The target was a bacterial protein containing a DUF2202 domain, and the sequence used may represent only one domain of it. Its site was a largely helical surface with an adjoining loop, lined with many charged and polar side chains.

Target sequence: MTLEEALSAALDDEYRARATYRAVLSAFGDVRPFVNIVESEERHIQALRRLCERYGVRVPADPWPARVSAPDSLEAACRAAVEAERENGVLYEKLMDAAGDRADVEETFRRLLTASQENHLPAFERALARERGRTAVGERERGGRRQQRRHRGGRPGVTG

The starting design was a minibinder of 64 residues: MAGSYTPEEQDRIIEAAERAASPTEQSLVRYLRRARREGDPEWFADVWLEFLLIVELDEAEARR

Co-folded model of the target and the binder:
Amino acid sequence: MTLEEALSAALDDEYRARATYRAVLSAFGDVRPFVNIVESEERHIQALRRLCERYGVRVPADPWPARVSAPDSLEAACRAAVEAERENGVLYEKLMDAAGDRADVEETFRRLLTASQENHLPAFERALARERGRTAVGERERGGRRQQRRHRGGRPGVTG
Amino acid sequence: MAGSYTPEEQDRIIEAAERAASPTEQSLVRYLRRARREGDPEWFADVWLEFLLIVELDEAEARR
């Protein structure tokens, strides 16, 4: 994988995360942790764009604002965010070899990998758990009249 | 990690970051203070982790 291919793939993933998290904020307001994490994605994009400029790599356009829409609920938003951050981690592990002996590229990819796996992913996992608790309580309150006496409990948590 | 610092240590680090020239550190301080005002320790911990990573990055860049 070339450096150009790696930087383009990294930017595309960060663009997608930014667009997705912006859509959540537009639909649900300044909800945590989306409100602060979207700023992190903007910083990741700028760090990657600086590498593109330094190495003469063309900065790809961001196609994602036209392709994403807000999920139907905060629970769905948190689930999508968990999945996005897991994919981001897998991506940066694949891209690391493309850094070669360029310490600045390697350092940037490692920082972005660390931010995703050690900060964003656990934050979204906690947010998902909170939203699943709210959904379960809300369904039990509604179910008190409309009774869903079976099967509601015992649902496995999300992976990770 | 957030569990490595006392609240008093966190306050000192936050106060230092408010005086720092880093717009990113200052932005994160606003979320840390908001989480404190709203009594949301889980959100504080989330923001705190990112804040420490940014402080480390800014220190590394300053050494360049």

Its second helix laid Y31 against target V35, N36 and E39, while its third ran from target R32 and R126 toward target R111. Every structure and outcome described here was computed by a predictive model, and none was measured in an assay. Swaps always refer to the binder.

The first variant combined D46->Y, E50->R, L53->T and L57->K. Binder D46 and E50 had formed salt bridges with target R126 and R43, respectively; L53 had grazed target T114, A115 and N119, and L57 had rested on target R111. Given these swaps, the variant was expected to bind far less well than the start. It could not be placed with confidence. Trading two acids for an aromatic and a base probably suited the nearby arginines poorly, though no swap was isolated.

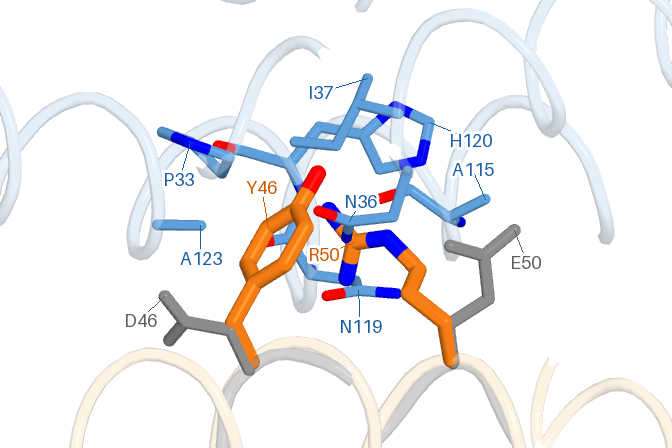
D46->Y and E50->R laid onto the earlier pose near target N36, N119 and A123, with old side chains gray, new ones orange and target residues blue. Only one of the repeated predictions is pictured each time, with dashes for its possible hydrogen bonds; a bond that most other predictions lack is treated as absent in the text.

The swap E56->Q removed a charge from a third-helix position with no steady target contact. Scoring placed its predicted binding above that of the start, and it was carried forward. The glutamine found no steady partner either, and binder E42 lost its salt bridge to target R126, so the contacts did not explain the gain.

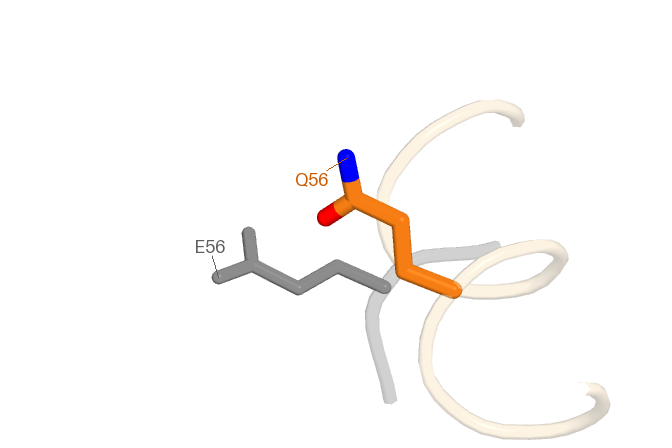
E56->Q, with no target residue close enough to be drawn.

Next came T24->S and E25->H in the second helix, with I54->D in the third. Binder T24 had leaned on target R43, I54 had brushed it, and E25 had lacked a steady partner. The computed verdict was a large gain, and all three were kept. The pose shifted: binder D54 formed a salt bridge with target R43, S24 made a backbone hydrogen bond to it, and H25 grazed it. Binder V47 and L49 also settled against target N36 and N119. Placing a carboxylate beside the arginine plausibly helped, although the credit belonged to the set.

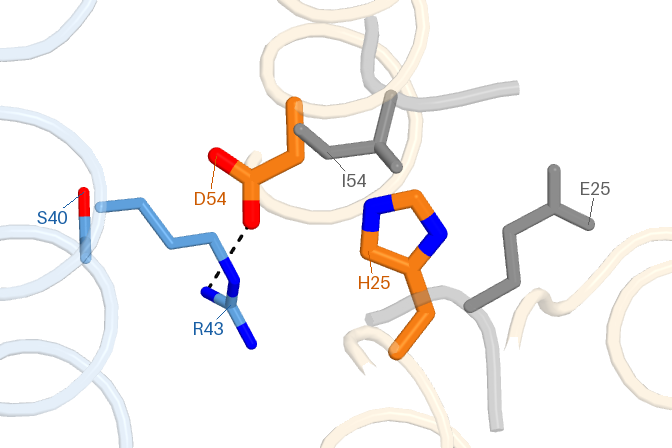
I54->D and E25->H beside target S40 and R43.

Another variant carried E42->K, W43->Q and L49->T, all in the third helix. Binder E42 had lightly touched target R126 and R130, and L49 had rested on target N119. Binder W43 had covered target R32, V35 and N36, hydrogen bonding to the last. The predicted effect was a sharp drop in affinity from the best design so far. No reliable pose emerged. Losing the broad indole ring and putting lysine near two arginines were both plausible causes.

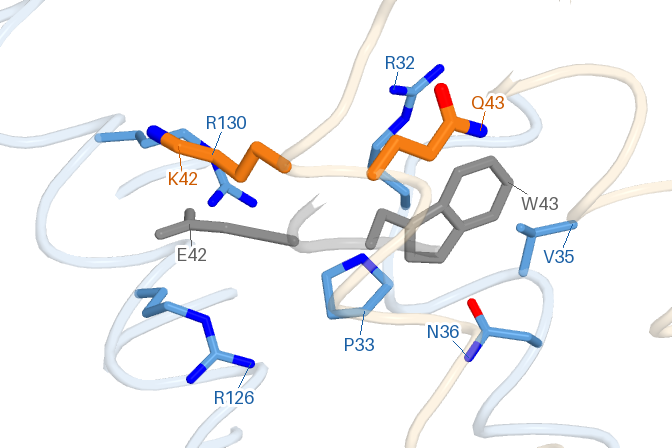
W43->Q and E42->K laid onto the earlier pose near target R32, V35, N36, R126 and R130.

The swaps D40->N, L49->Y and L53->F replaced a loop aspartate paired with target R32 and two leucines lying against target N119 and A115. In simulations of the complex, this variant bound far less favorably than the best design so far. Its placement was uncertain, leaving open whether the lost charge, the added bulk or their combination was responsible.

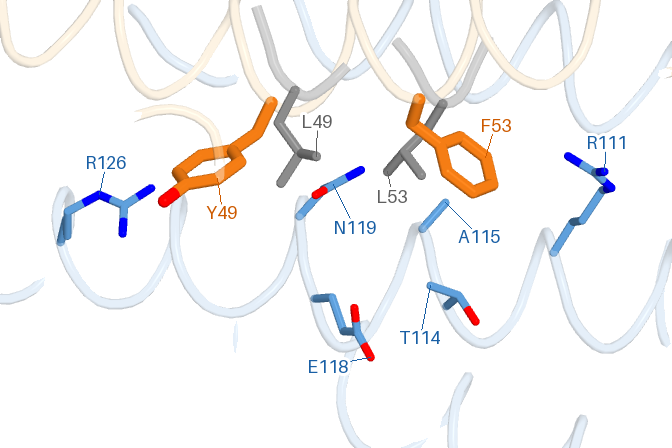
L53->F and L49->Y near target T114, A115, E118 and N119.

In the set H25->L, W43->F and Q56->I, the histidine had skimmed target R43, the tryptophan had hydrogen bonded to target N36, and the glutamine had by then gained a hydrogen bond to target R111. Applied to the best design so far, the swaps yielded a much looser predicted binder, with no dependable pose. None of the new side chains could form hydrogen bonds, which may have mattered on so polar a surface.

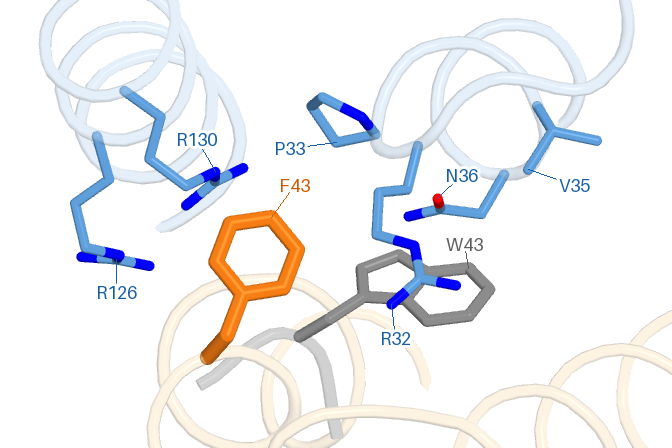
W43->F laid onto the earlier pose near target R32, P33, V35 and N36.

The swaps M1->Q, E15->A, Y31->H and R64->W spanned the chain. Binder M1 and E15 had made no steady contact, Y31 had hydrogen bonded to target E39, and the terminal R64 had lain against target D104 and the like-charged R54. With these changes, the variant was expected to surpass the best design so far in binding, and all four were retained. Binder H31 preserved the bond to target E39, while W64 lay on target D104 and E107 and made a backbone hydrogen bond to target R54. Binder A60 also met target R111. Replacing a repelled charge with a broad ring was a likely contributor, though it was not tested alone.

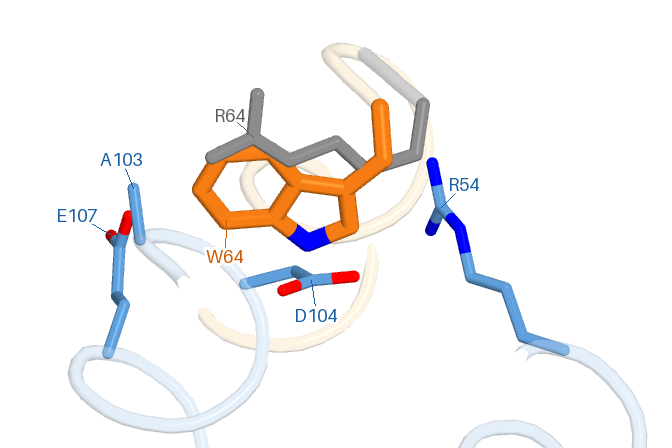
R64->W among target R54, A103, D104 and E107.

The following variant joined R34->L, E50->D and E61->Y. Binder R34 had hydrogen bonded to the backbone of target D30, E50 had engaged target N36, S40 and R43, and E61 had paired with target R50. Its computed binding fell far below that of the best design so far. Binder L34 only grazed target R32, Y61 lay on target R50 and R54, and the shorter D50 turned to hydrogen bond with target N119 and H120. The new contacts apparently failed to compensate for the polar links given up at all three positions.

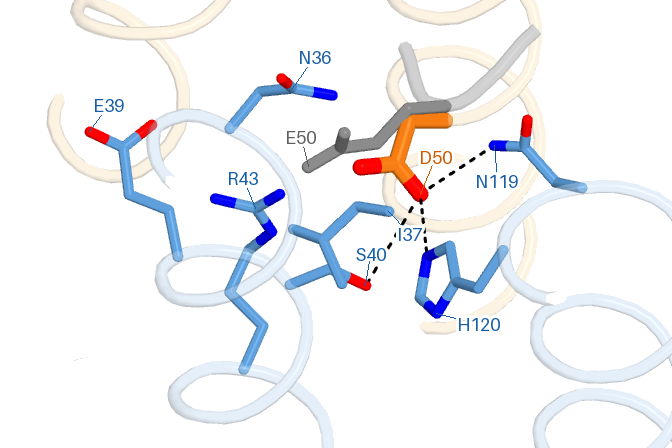
E50->D among target N36, S40, R43, N119 and H120.

Before the swaps E38->R, E42->D and Q56->S, the two glutamates had formed salt bridges with target R32 and R130, and the glutamine had only just reached target R111. The predicted verdict was neutral, and the best design so far stood. Binder R38 had no steady partner, D42 rested on target R126, and S56 hydrogen bonded to target R111. Both salt bridges therefore seemed dispensable in this setting, as did some packing that binder W43 lost.

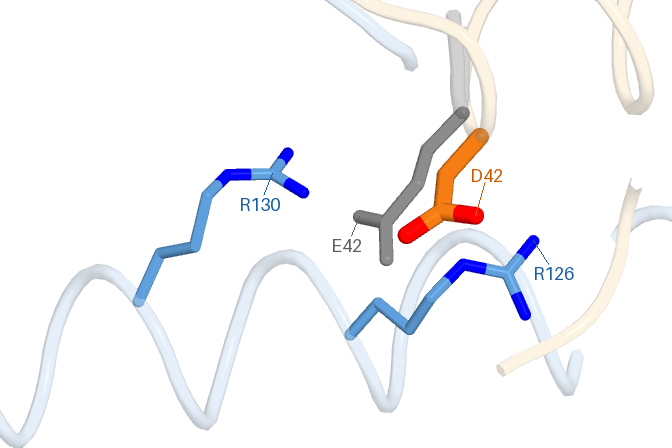
E42->D beside target R126 and R130.

On its own, Q56->A shortened the side chain that had been brushing target R111. This left predicted affinity about where it was in the best design so far, and the swap was not kept. Alanine touched the arginine just as lightly, suggesting that the amide contributed little.

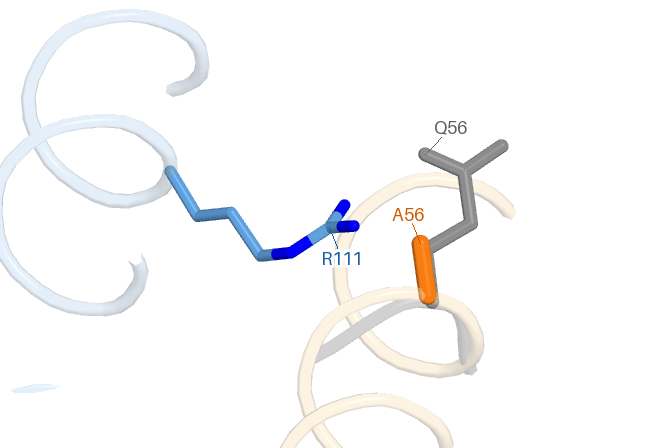
Q56->A beside target R111.

The swap L49->Q put a polar group where leucine had leaned on target N119. In the modelled complex, the variant bound about as favorably as the best design so far and was set aside. Glutamine kept the packing and added hydrogen bonds to target N119 and the backbone of target E118. Those bonds may merely have repaid the cost of taking the amide out of water.

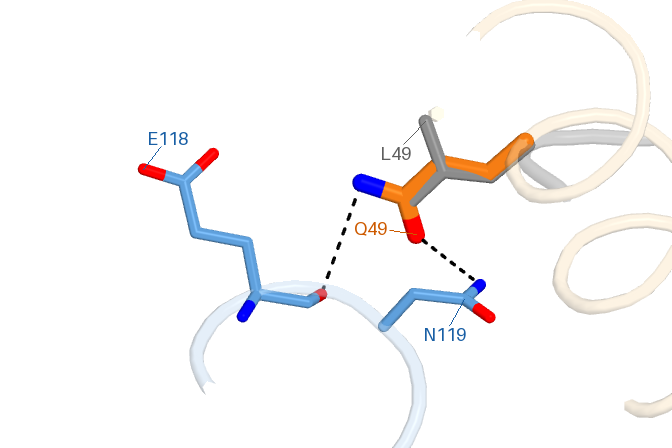
L49->Q beside target E118 and N119.

The set S27->R, E42->K and D54->R replaced a serine hydrogen bonded to target E39 and two acids paired with target R130 and R43. It yielded a far looser predicted binder than the best design so far, and no trustworthy pose. Reversing the charge opposite target R43 was a likely cause, although the other two bases could also have hurt.

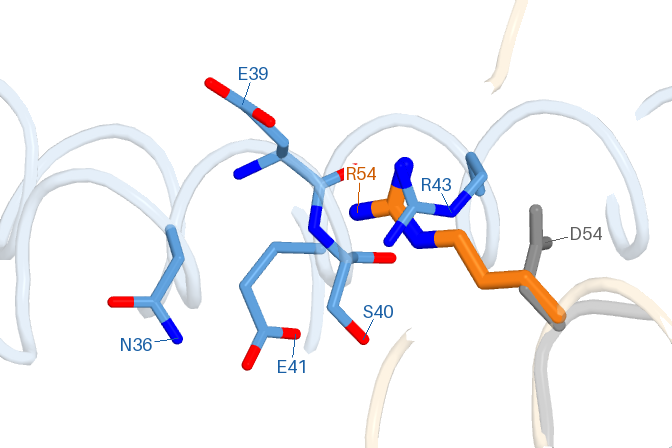
D54->R laid onto the earlier pose near target E39, S40 and R43.

With E38->D, a second-helix acid that had paired with target R32 became one carbon shorter. The variant was expected to equal the best design so far in binding, and it was not adopted. Aspartate kept the salt bridge and lay against the arginine, while binder D40 lost its own packing there. The flexible arginine seemed to accommodate either length.

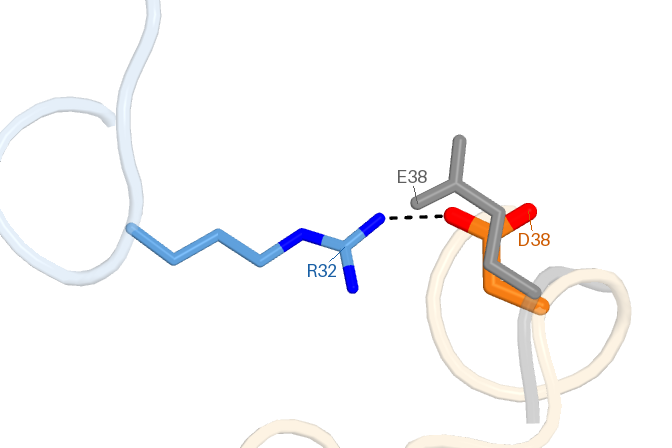
E38->D beside target R32.

The swaps E38->Y, D46->N and E50->K changed acids that had been paired with target R32, R126 and R43, in that order. Scoring put the variant's predicted binding far below that of the best design so far. No pose was secure enough to interpret, but removing three acids and setting a lysine near target R43 probably spoiled the match of charges.

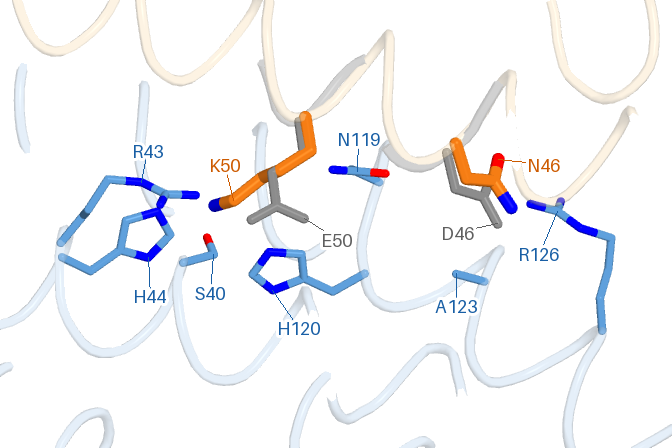
E50->K and D46->N laid onto the earlier pose near target S40, R43, A123 and R126.

Taken singly, L53->F enlarged a side chain that had rested on target A115. The computed verdict was neutral, so the best design so far kept its leucine. The ring spread over target T114, A115, E118 and N119 without evident benefit. Its tolerance here suggested that the earlier loss involving this swap owed more to D40->N, L49->Y or the combination.

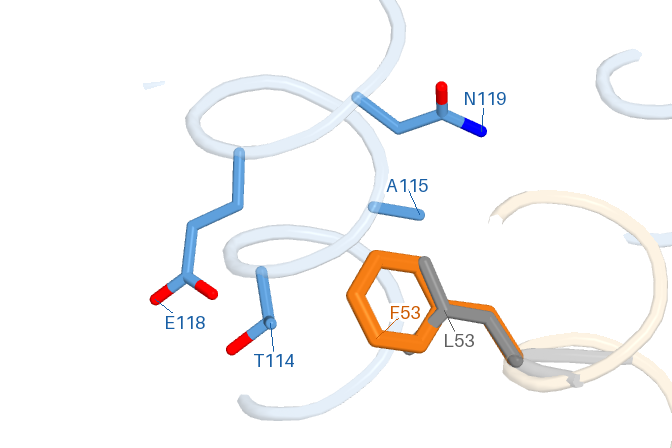
L53->F against target T114, A115, E118 and N119.

In the variant bearing D40->K, L49->H and D54->A, the original aspartates had formed salt bridges with target R32 and R43, and the leucine had touched target N119. These swaps greatly lowered predicted affinity relative to the best design so far. The complex could not be modelled confidently. Most likely, one target arginine lost an acidic partner while the other faced a repelling lysine.

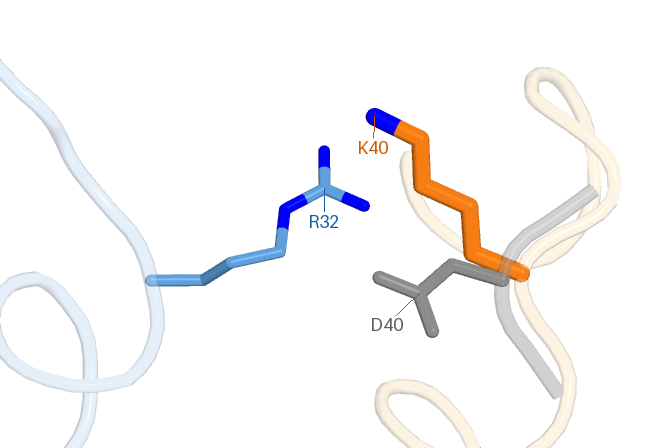
D40->K laid onto the earlier pose beside target R32.

Then came L28->I, E50->K and Q56->N. Binder L28 had lain against target R43, E50 had linked that arginine and target N36, and Q56 had skimmed target R111. In simulation, the variant bound much less favorably than the best design so far and had no well-defined placement. Because binder position 56 had accepted other small residues, suspicion fell chiefly on the lysine, though the branched isoleucine was not cleared.

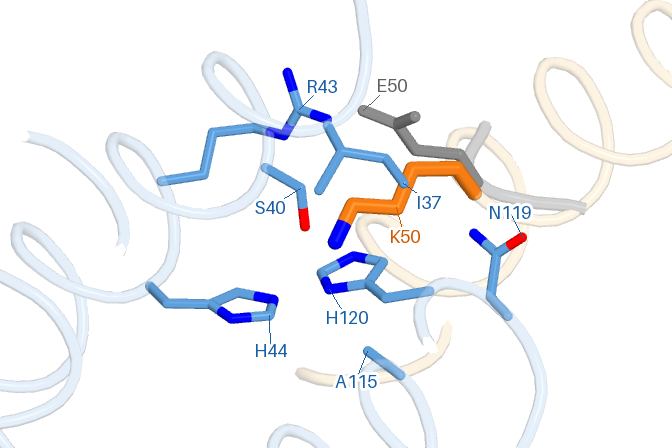
E50->K laid onto the earlier pose near target S40, R43, H44 and N119.

The swaps W43->Y, L49->M and E50->V altered the tryptophan over target R32, V35 and N36, the leucine on target N119, and the glutamate bonded to target N36 and R43. Applied to the best design so far, they yielded a far weaker predicted binder. Tyrosine kept the hydrogen bond to target N36 but touched target P33 instead of V35, and methionine lay on target E118 and N119. Valine made only glancing contacts. The loss of polar bonding at binder position 50 was a plausible cause, perhaps compounded by the smaller ring at 43.

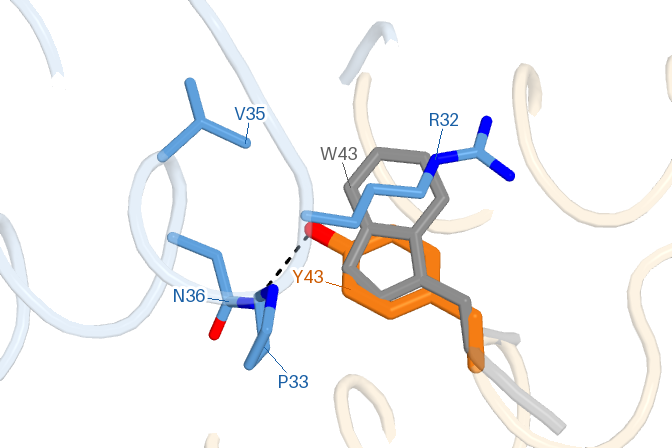
W43->Y against target R32, P33, V35 and N36.

A further variant combined D40->Q, L49->A, E50->N and E61->V. The three acids had paired with target R32, R43 and R50, respectively, and the leucine had rested on target N119. Given these swaps, it was expected to match the best design so far in binding, and it was not taken up. Binder Q40 hydrogen bonded to target R32, and N50 to target N36 and S40, while A49 and V61 made only faint contact. This suggested that suitably placed hydrogen bonds at position 50 could stand in for the charge.

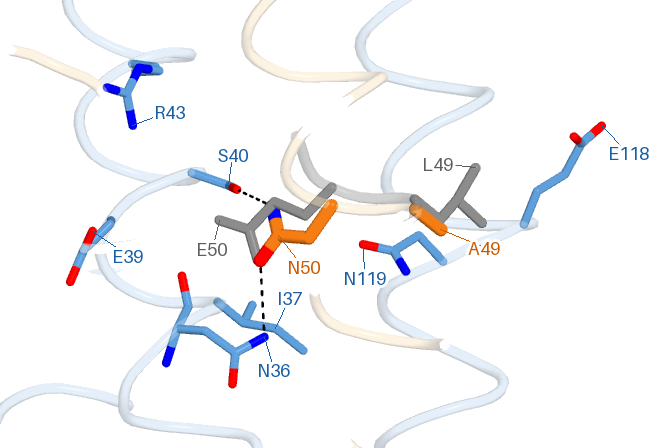
E50->N and L49->A near target N36, S40, R43 and N119.

The best design overall thus carried E56->Q, then T24->S, E25->H and I54->D, then M1->Q, E15->A, Y31->H and R64->W. It was predicted to bind far better than the start, with a confidently modelled interface.

Final sequence: QAGSYTPEEQDRIIAAAERAASPSHQSLVRHLRRARREGDPEWFADVWLEFLLDVQLDEAEARW

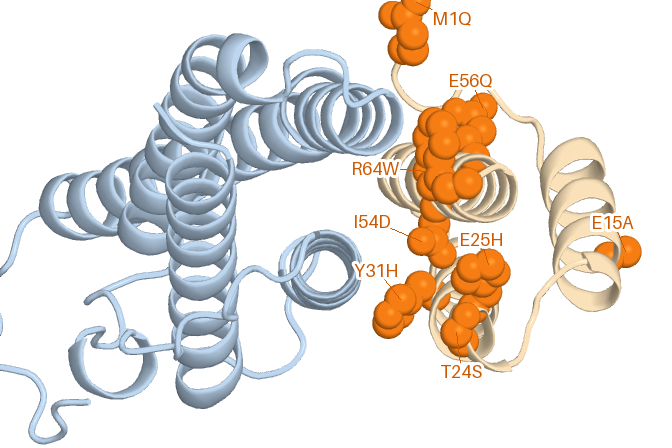
The whole final complex, with the target pale blue, the binder pale orange and side chains that differ from the start as orange spheres.

Taken together, the predictions favored a binder that met this target's arginines with acids and hydrogen-bonding groups. At the center, they favored aspartate at binder position 54 opposite target R43, and at position 50 a side chain able to bond to target N36, either glutamate or, in one combination, asparagine. Binder W43 over target R32, V35 and N36, and binder D46 opposite target R126, also appeared worth keeping: every variant that replaced either fared much worse, though always with other swaps present. Binder S27 and H31 supplied hydrogen bonds to target E39, and a terminal tryptophan in place of arginine near target R54 belonged to a favored set.

The predictions were more permissive at binder positions 38, 42, 49, 53 and 61, each of which accepted at least one substitute, and at 56, where glutamine outdid glutamate and alanine served about as well. Extra contacts at 49 and 53 brought no computed gain. What the predictions most consistently disfavored were combinations that put lysine or arginine at binder positions 40, 50 or 54, facing target R32 and R43, or that gave up the tryptophan at 43.